Student: The target is Nodulation protein L, from bacteria, and the site is a patch of strands and loops toward the C-terminal end of this sequence: MPSDDRTRTIPRGTPESAAMSANVKRAMAITATLNRLTYEDADEVRTLFSDLIGKPVDDSFLLIPPFYTANGLDIRVGRNVFVNQNCTFYDLGGLDIGDDVMIGPNVSLITTGHPVEPSQRRAFVVAKPIVIERNVWIAAGATVIGGVTVGENSVVAAGAVVTKDVPPNALVAGNPARLIRAIGD

The starting design is a minibinder of 68 residues: GKPLKISDKLSYSFEVVGDVATYYYYNEDGDVVLKFINDYDVDKTYYFYNGEEVSKEEFRKLIRELPR

Structure prediction before any mutation:
């Protein structure tokens, strides 16, 4: 089977696992401060979020706290991105958010998981990348799991659980999310 | 129906048969250059370039390089 994903596997009890735990503590310290702020503190929010992801965001970025992550350092955001309150980005597998993306409240972008086999469940963390292409709108309460690319201009309806790639210019909804219709002008 | 234009040089269409959704990408000449299939029956996604199966990573690279 050709390699078609960038799966990250972190075995328990390794230096990589220990580094992951240290990054969790770092992220929690930063988000604890961030989550005391409001949208009126936009410059400070951008500064703390830039620190969290290890890369600067520009003045076009807007995030409304609270925000949660287990790492932060694998998040990339483009220009003119809006993140509404109470979102969780578990980014260990890589999370790439394109320009002009709008993310509604209570959205979960979850790159991480564990083996489903009971004997292996605690042995590994498994993570696959999420890519949200430009001008996507992810509506309130939606979940996107690892390995998914959401194509440009698409809409993920409220409460949807996206388990497979979404083509560009598509409205998807439901659990698992399915194509409802194409989006045209 | 006819393909939906994404941009001046790129359009797509789709078909759904049961729990299999297939998405077709067309160049400006109307040729299918990229395709992917979400098969919910077996919980897999397949990617194609000019009829040949490719990896997801290759597919993402190819679609970014298509003329718009």
């Amino acid at each position: 089977m050709p390699s078609d994903d960038r799966t990250r596997t972190i075995p328990r009890g390794t230096p990589e696992s220990a580094a992951m735990s240290a990054n969790v503590k770092r992220a929690m310290a930063i988000t604890a401060t961030l989550n005391r702020l409001t949208y009126e503190d936009a410059d400070e929010v951008r500064t703390l979020f830039s620190d969290l992801i290890g890369k600067p965001v520009d003045d076009s970025f807007l995030l409304i706290p609270p925000f949660y992550t287990a790492n932060g350092l694998d998040i990339r955001v483009g220009r003119n991105v809006f993140v509404n309150q109470n979102c969780t980005f578990y980014d260990l597998g890589g999370l790439d958010i394109g320009d002009d993306v709008m993310i509604g409240p209570n959205v979960s972008l979850i790159t991480t998981g564990h083996p489903v086999e009971p004997s292996q469940r605690r042995a590994f963390v498994v993570a696959k990348p999420i890519v949200i292409e430009r001008n996507v709108w992810i509506a309130a309460g939606a979940t996107v799991i690892g390995g998914v690319t959401v194509g440009e201009n698409s809409v993920v309806a409220a409460g949807a659980v996206v388990t497979k790639d979404v083509p560009p210019n598509a409205l998807v909804a439901g659990n698992p999310a399915r194509l409802i219709r194409a989006i045209g002008d | 129906g006819k393909p939906l234009k994404i941009s001046d040089k790129l359009s797509y269409s789709f078909e759904v048969v049961g729990d299999v959704a297939t998405y077709y990408y067309y160049n400006e000449d109307g040729d299918v250059v990229l395709k992917f299939i979400n098969d919910y029956d077996v919980d897999k996604t397949y990617y194609f370039y000019n009829g040949e199966e490719v990896s997801k990573e290759e597919f993402r690279k190819l679609i970014r390089e298509l003329p718009r």

How are its variants judged?

Tutor: Every verdict on binding comes from a prediction of the interface, so structures and outcomes alike are computed, not measured.

Student: Imagine a first trial that changes the binder only by L4K and Y40D. How would its affinity compare?

Tutor: Lower affinity is predicted. Binder Leu4, in the first strand, rests on target Ala182, and binder Tyr40, in a loop, lies against target Lys164 and Arg178. Charged replacements may spoil that packing, but the variant cannot be placed reliably, and neither substitution can be blamed alone.

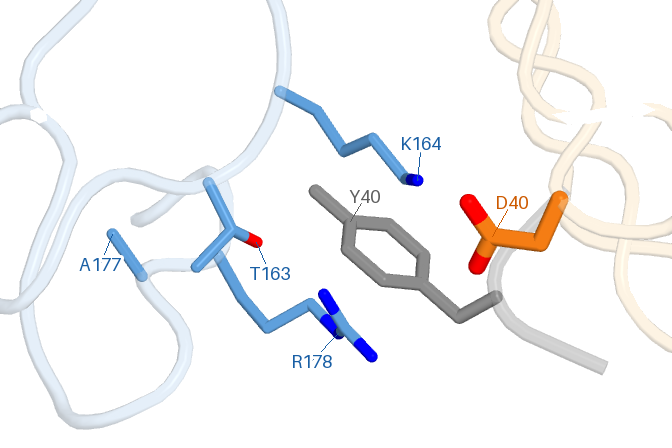
Y40D is shown near target Lys164 and Arg178, with the old side chain gray, the new one orange and target residues blue. Only one of the repeated predictions is pictured each time, with dashes for its possible hydrogen bonds; the text goes by what most predictions agree on, which may be fewer bonds.

Student: Should I expect N38D to boost binding?

Tutor: No, expect a decline. Binder Asn38, in the fourth strand, touches target Lys164 and hydrogen-bonds to the backbone of target Asp165. The new arrangement is uncertain, but aspartate lacks the amide's hydrogen-bond donor and may be repelled by that acidic neighbour.

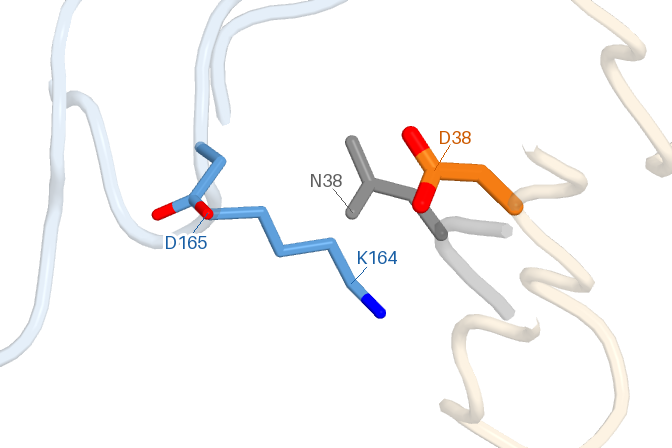
N38D is shown beside target Lys164 and Asp165.

Student: Does the variant with N38S and D39N hold the target more tightly?

Tutor: Seemingly not; its predicted grip loosens greatly. Serine may be too short to replace the contacts of binder Asn38, while binder Asp39 has no consistent partner to lose. Without a dependable pose, or either change alone, the cause stays open.

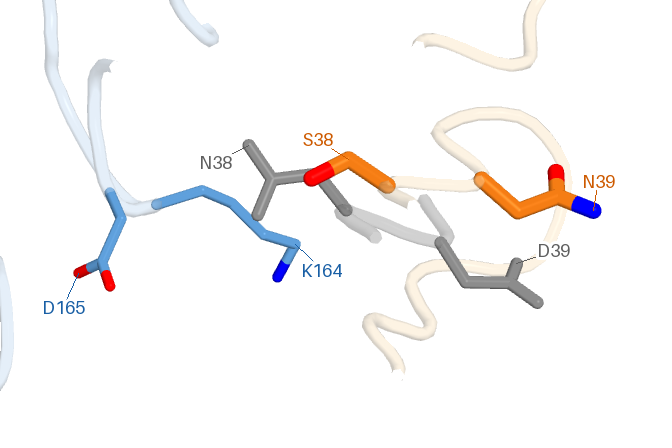
N38S and D39N are shown with target Lys164 and Asp165.

Student: How would you describe the impact of Y40A with R60H?

Tutor: Strongly negative, the prediction suggests. The binder gives up the Tyr40 ring along with Arg60, a helix residue that leans on target Val131. Both replacements are shorter, so lost packing is plausible, though no trustworthy pose confirms it.

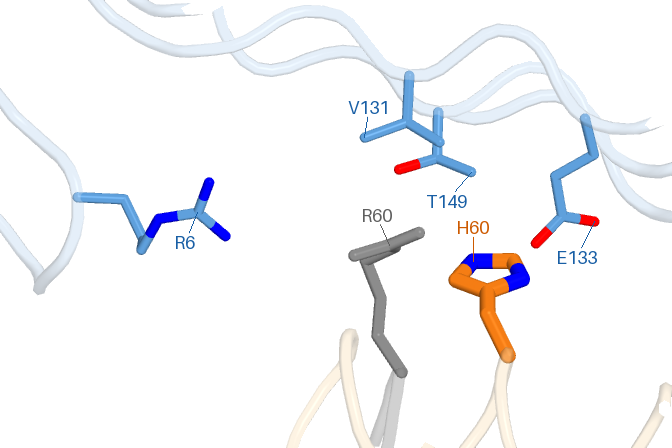
R60H is shown near target Val131, Glu133 and Thr149.

Student: Does Y40Q alone give the target a stronger partner?

Tutor: No, a weaker one is predicted, and its placement is unclear. This trial isolates binder position 40. Glutamine can still form hydrogen bonds, so I infer that the broad ring matters, lying against the long side chains of target Lys164 and Arg178.

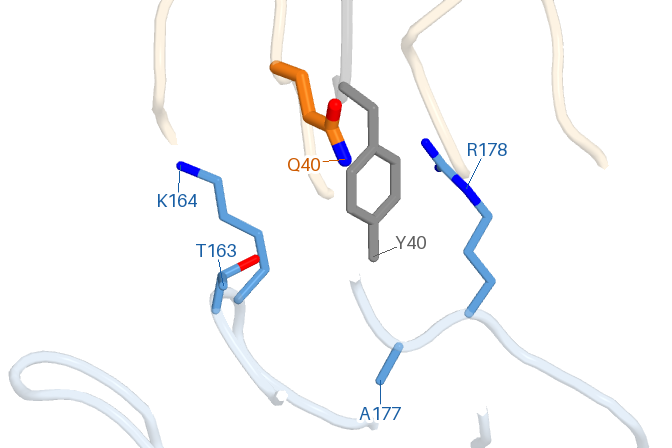
Y40Q is shown with target Lys164 and Arg178.

Student: Does Y23H improve affinity?

Tutor: No, computed affinity drops sharply. Binder Tyr23, in the third strand, sits against target Pro167 and Leu179. The smaller, more polar histidine probably suits that nonpolar patch poorly, although its own contacts cannot be assigned.

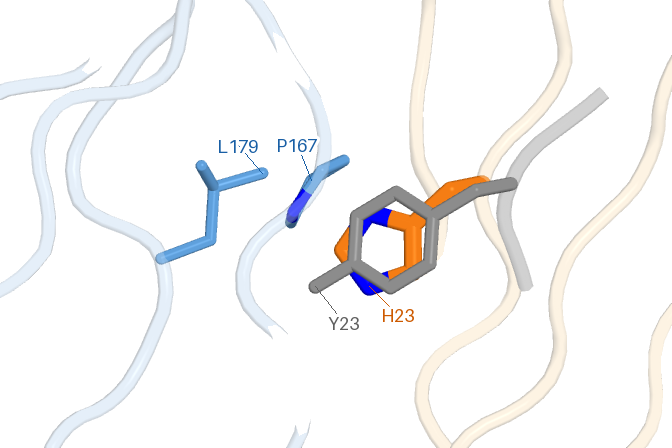
Y23H is shown beside target Pro167 and Leu179.

Student: Suppose the starting design instead takes Y23L and R60F. How does affinity compare?

Tutor: It is predicted to be higher, making this the best design so far, and both substitutions carry forward. Binder Leu23 keeps contact with target Pro167, while binder Phe60 lies on target Thr149 and Asp165 instead of Val131.

The whole binder also shifts. Its Tyr12 trades a hydrogen bond to the backbone of target Asn169 for bonds to the backbone of Ile183 and Gly184, and its Asn38 lets go of target Lys164 and Asp165. Nonpolar side chains may seat the binder better, but neither substitution earns the credit separately.

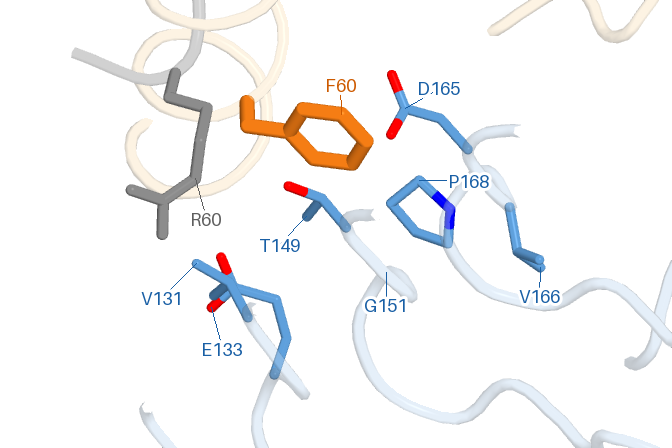
R60F is shown among target Val131, Thr149 and Asp165.

Student: On that design, should I expect a boost from Y40D with F60Y?

Tutor: No, expect a decline. Binder Tyr40 now lies on target Arg178 and hydrogen-bonds to the backbone of target Leu179. Aspartate loses that bond but forms salt bridges with target Lys164 and Arg178. Binder Tyr60 stays on target Thr149 and exchanges packing on Asp165 for a hydrogen bond to the backbone of Val166. These new polar contacts may not repay the cost of shedding water and losing packing, though either change could be responsible.

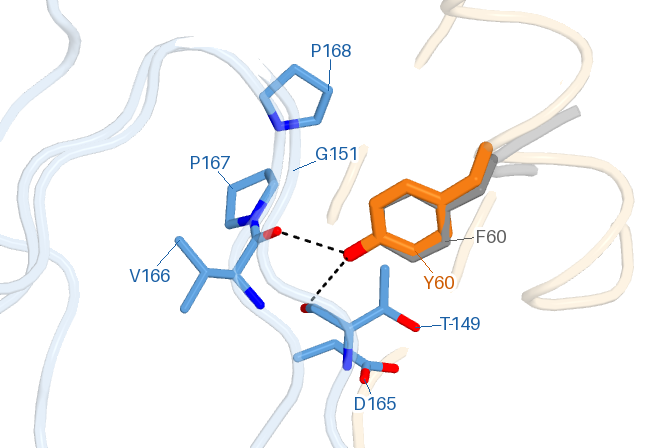
F60Y is shown with target Thr149, Asp165 and Val166.

Student: Does the I63F variant hold on more tightly?

Tutor: Seemingly yes, by the prediction, and it is kept. Binder Ile63, in the helix, touches target Pro168; phenylalanine retains that contact and also reaches target Glu152. Aromatic rings often sit well against proline, and the wider coverage probably helps.

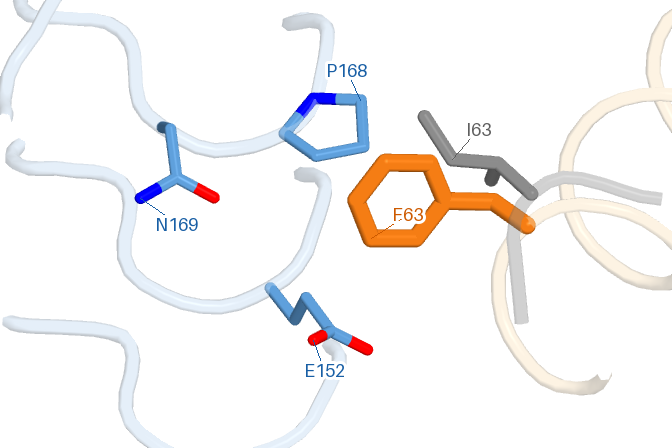
I63F is shown near target Glu152, Pro168 and Asn169.

Student: What is the impact of Y25M?

Tutor: Most likely negligible for predicted binding, so tyrosine stays. Binder Tyr25, in the third strand, presses on target Pro168 and hydrogen-bonds to its backbone, whereas methionine only grazes target Pro167 and Pro168. Elsewhere, binder Tyr12 releases target Ile183 and Gly184, while binder Leu4 picks up both, plus target Ala182. These gains and losses may offset each other.

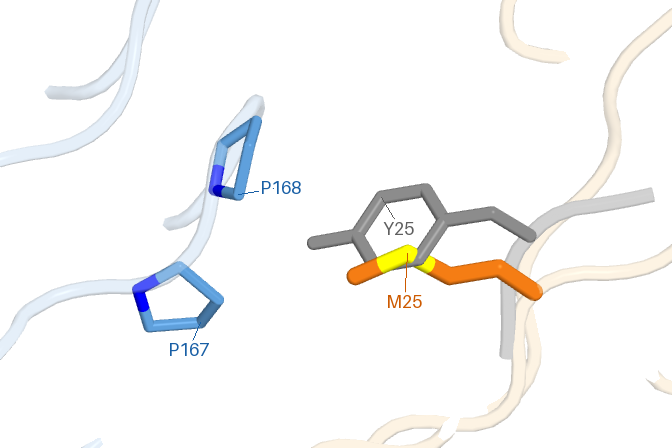
Y25M is shown beside target Pro167 and Pro168.

Student: Do I6M and D43A make a stronger partner than the best design so far?

Tutor: No, an equivalent one as modelled, and neither is kept. Binder Ile6, in the first strand, rests on target Asn169, which methionine merely brushes. Binder Asp43, in the fifth strand, has a salt bridge to target Lys164 that alanine cannot make. New packing of binder Leu4 on target Ala182 and Gly184 might compensate.

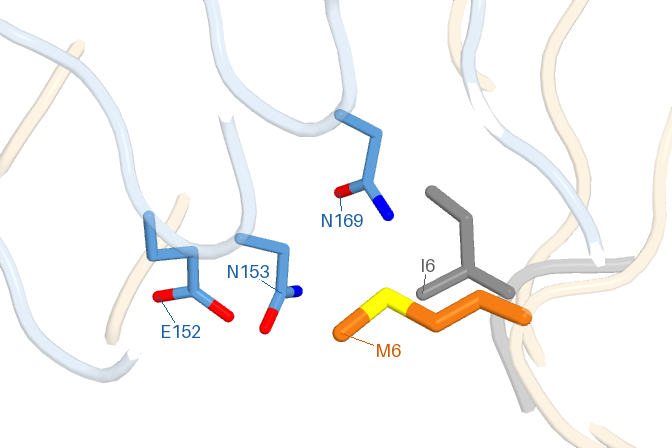
I6M is shown with target Glu152, Asn153 and Asn169.

Student: Does D43S improve affinity?

Tutor: No, predicted affinity drops. The salt bridge to target Lys164 becomes a hydrogen bond, and binder Phe60 gains contact with target Pro168. Losing the charge pair may hurt, but it cannot be the whole explanation, since the variant containing alanine here holds level.

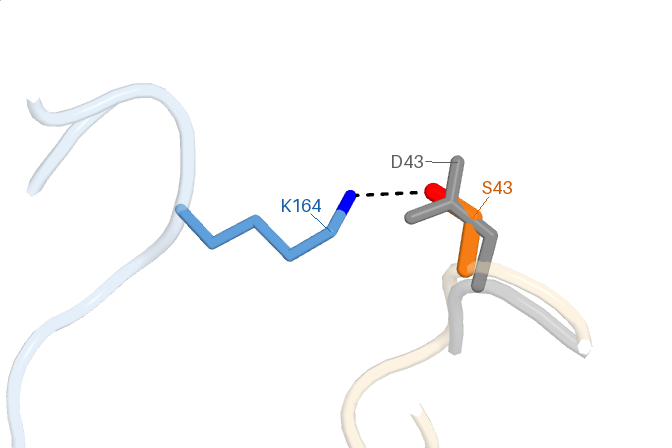
D43S is shown beside target Lys164.

Student: Picture a version differing only by F36D. How does it compare?

Tutor: Its predicted affinity is far lower. Binder Phe36, in the fourth strand, covers target Asp165, Val166, Pro167 and Leu179. No reliable pose emerges with aspartate, which presumably strips away that packing and puts a negative charge near target Asp165.

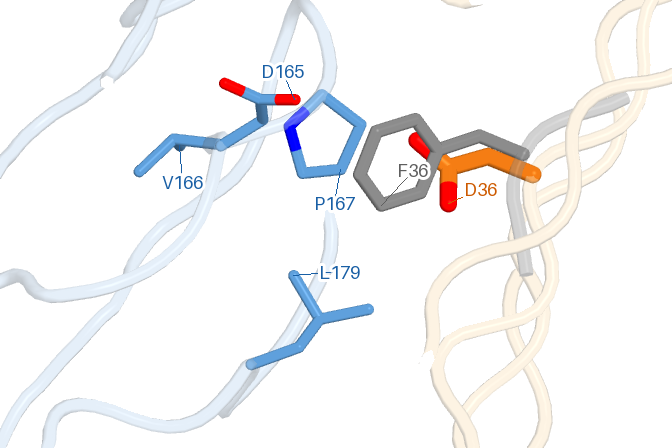
F36D is shown among target Asp165, Val166, Pro167 and Leu179.

Student: Should I expect a boost from the opposite charge, F36R?

Tutor: No, expect a steep decline, again with uncertain placement. Arginine could in principle pair with target Asp165, yet both charges fare badly. That suggests binder position 36 needs nonpolar bulk against target Pro167 and Leu179.

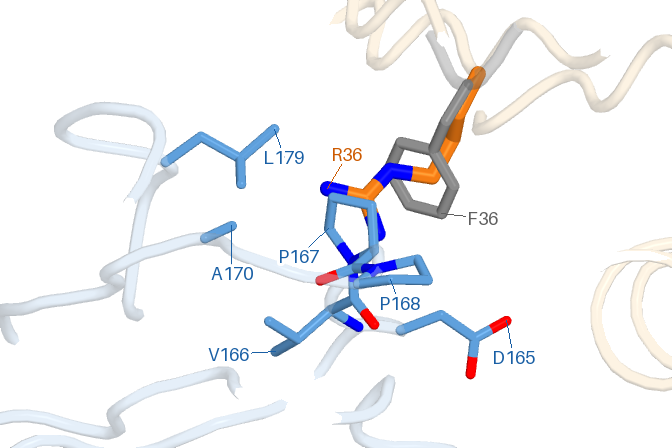
F36R is shown laid onto the earlier design's pose, near target Asp165, Pro167 and Leu179.

Student: Does the E57R variant grip more tightly?

Tutor: Seemingly not; its modelled grip stays similar, and it is not adopted. Binder Glu57, in the helix, forms a salt bridge with target Arg6, while arginine only skims target Asp4. That bridge, outside the main patch, apparently contributes little.

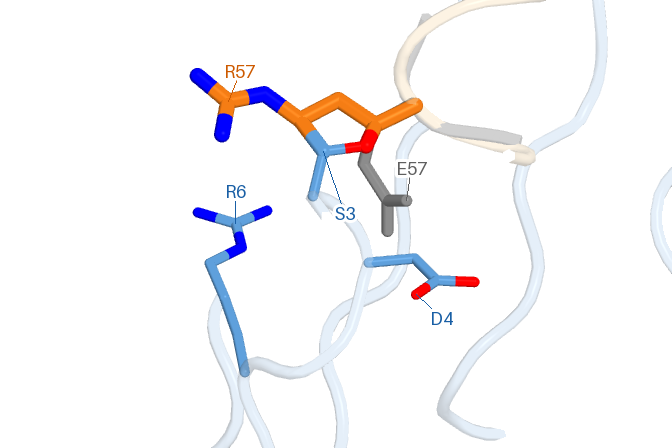
E57R is shown near target Ser3, Asp4 and Arg6.

Student: How would you describe the impact of Y12V?

Tutor: Strongly positive in the prediction, giving a new best design so far. Binder Tyr12, in the second strand, lies on target Ala182 and Ile183 and hydrogen-bonds to the backbone of Ile183 and Gly184. Valine keeps only the Ala182 contact, and binder Phe36 loses touch with target Val166.

However, binder Leu4 settles onto target Ala182 and Gly184, and binder Lys5 forms a backbone-to-backbone hydrogen bond with target Asp185. A compact residue that favors strands may let the binder's first strand approach the target's tail.

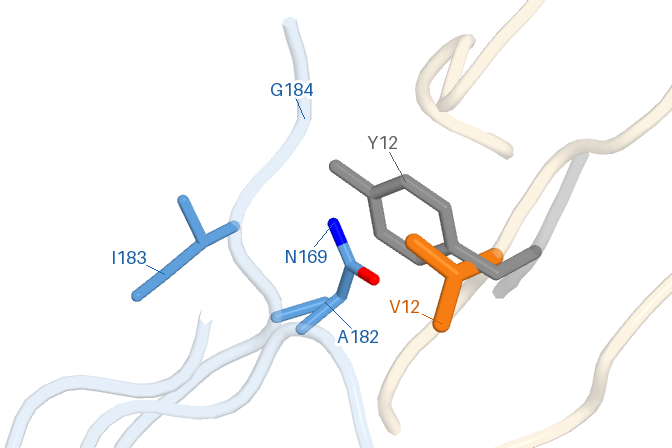
Y12V is shown with target Ala182, Ile183 and Gly184.

Student: Does D43E improve that design's affinity?

Tutor: No, computed affinity is steady, so aspartate stays. Glutamate preserves the salt bridge to target Lys164 and adds some packing against it. Both acids seem able to reach that flexible lysine.

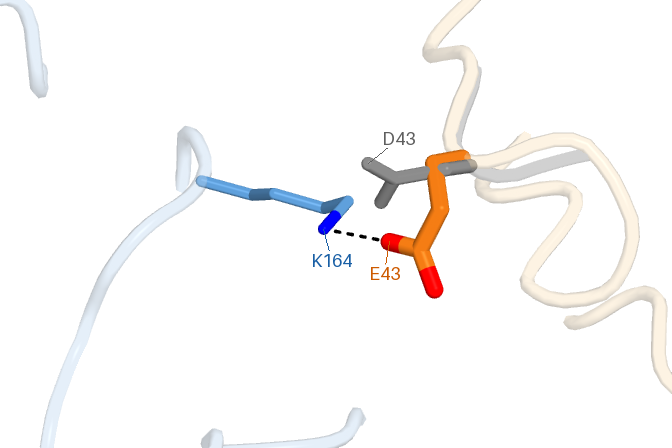
D43E is shown beside target Lys164.

Student: Which design is best overall?

Tutor: The one carrying Y12V, Y23L, R60F and I63F, which has a confidently modelled interface and is predicted to bind far better than the start: GKPLKISDKLSVSFEVVGDVATLYYYNEDGDVVLKFINDYDVDKTYYFYNGEEVSKEEFFKLFRELPR

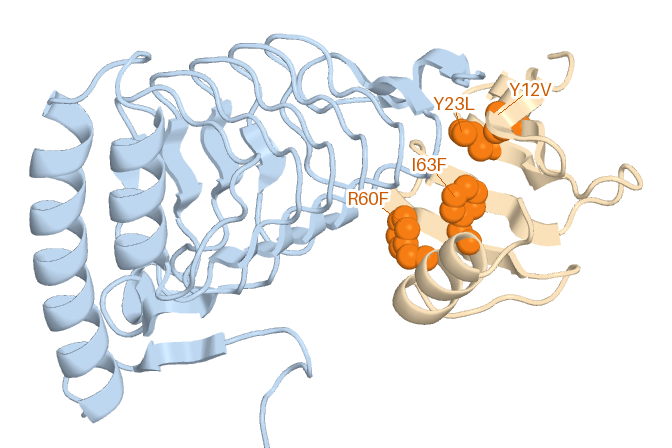
The whole final complex is shown with the target pale blue, the binder pale orange and the side chains that differ from the start as orange spheres.

Student: What does this target want from a binder?

Tutor: The predictions favor a nonpolar centre, with binder Leu23 and Phe36 over target Pro167 and Leu179. They also favor rings on the helix: binder Phe63 against target Pro168 and Glu152, and binder Phe60 against target Thr149, Gly151 and Asp165, although Leu23 and Phe60 are supported only as a pair. Near the target's tail, they prefer compact valine to tyrosine at binder position 12.

Around that centre, they favor keeping binder Tyr40 against target Arg178 and asparagine at binder position 38, and they accept either acid at position 43, facing target Lys164. Binder positions 25 and 57 tolerate the substitutions tried. The binder changes to avoid are a charge at 36, histidine at 23, aspartate at 38, serine at 43 and loss of the ring at 40. Overall, well-fitted packing appears to count for more in predicted binding than extra salt bridges do.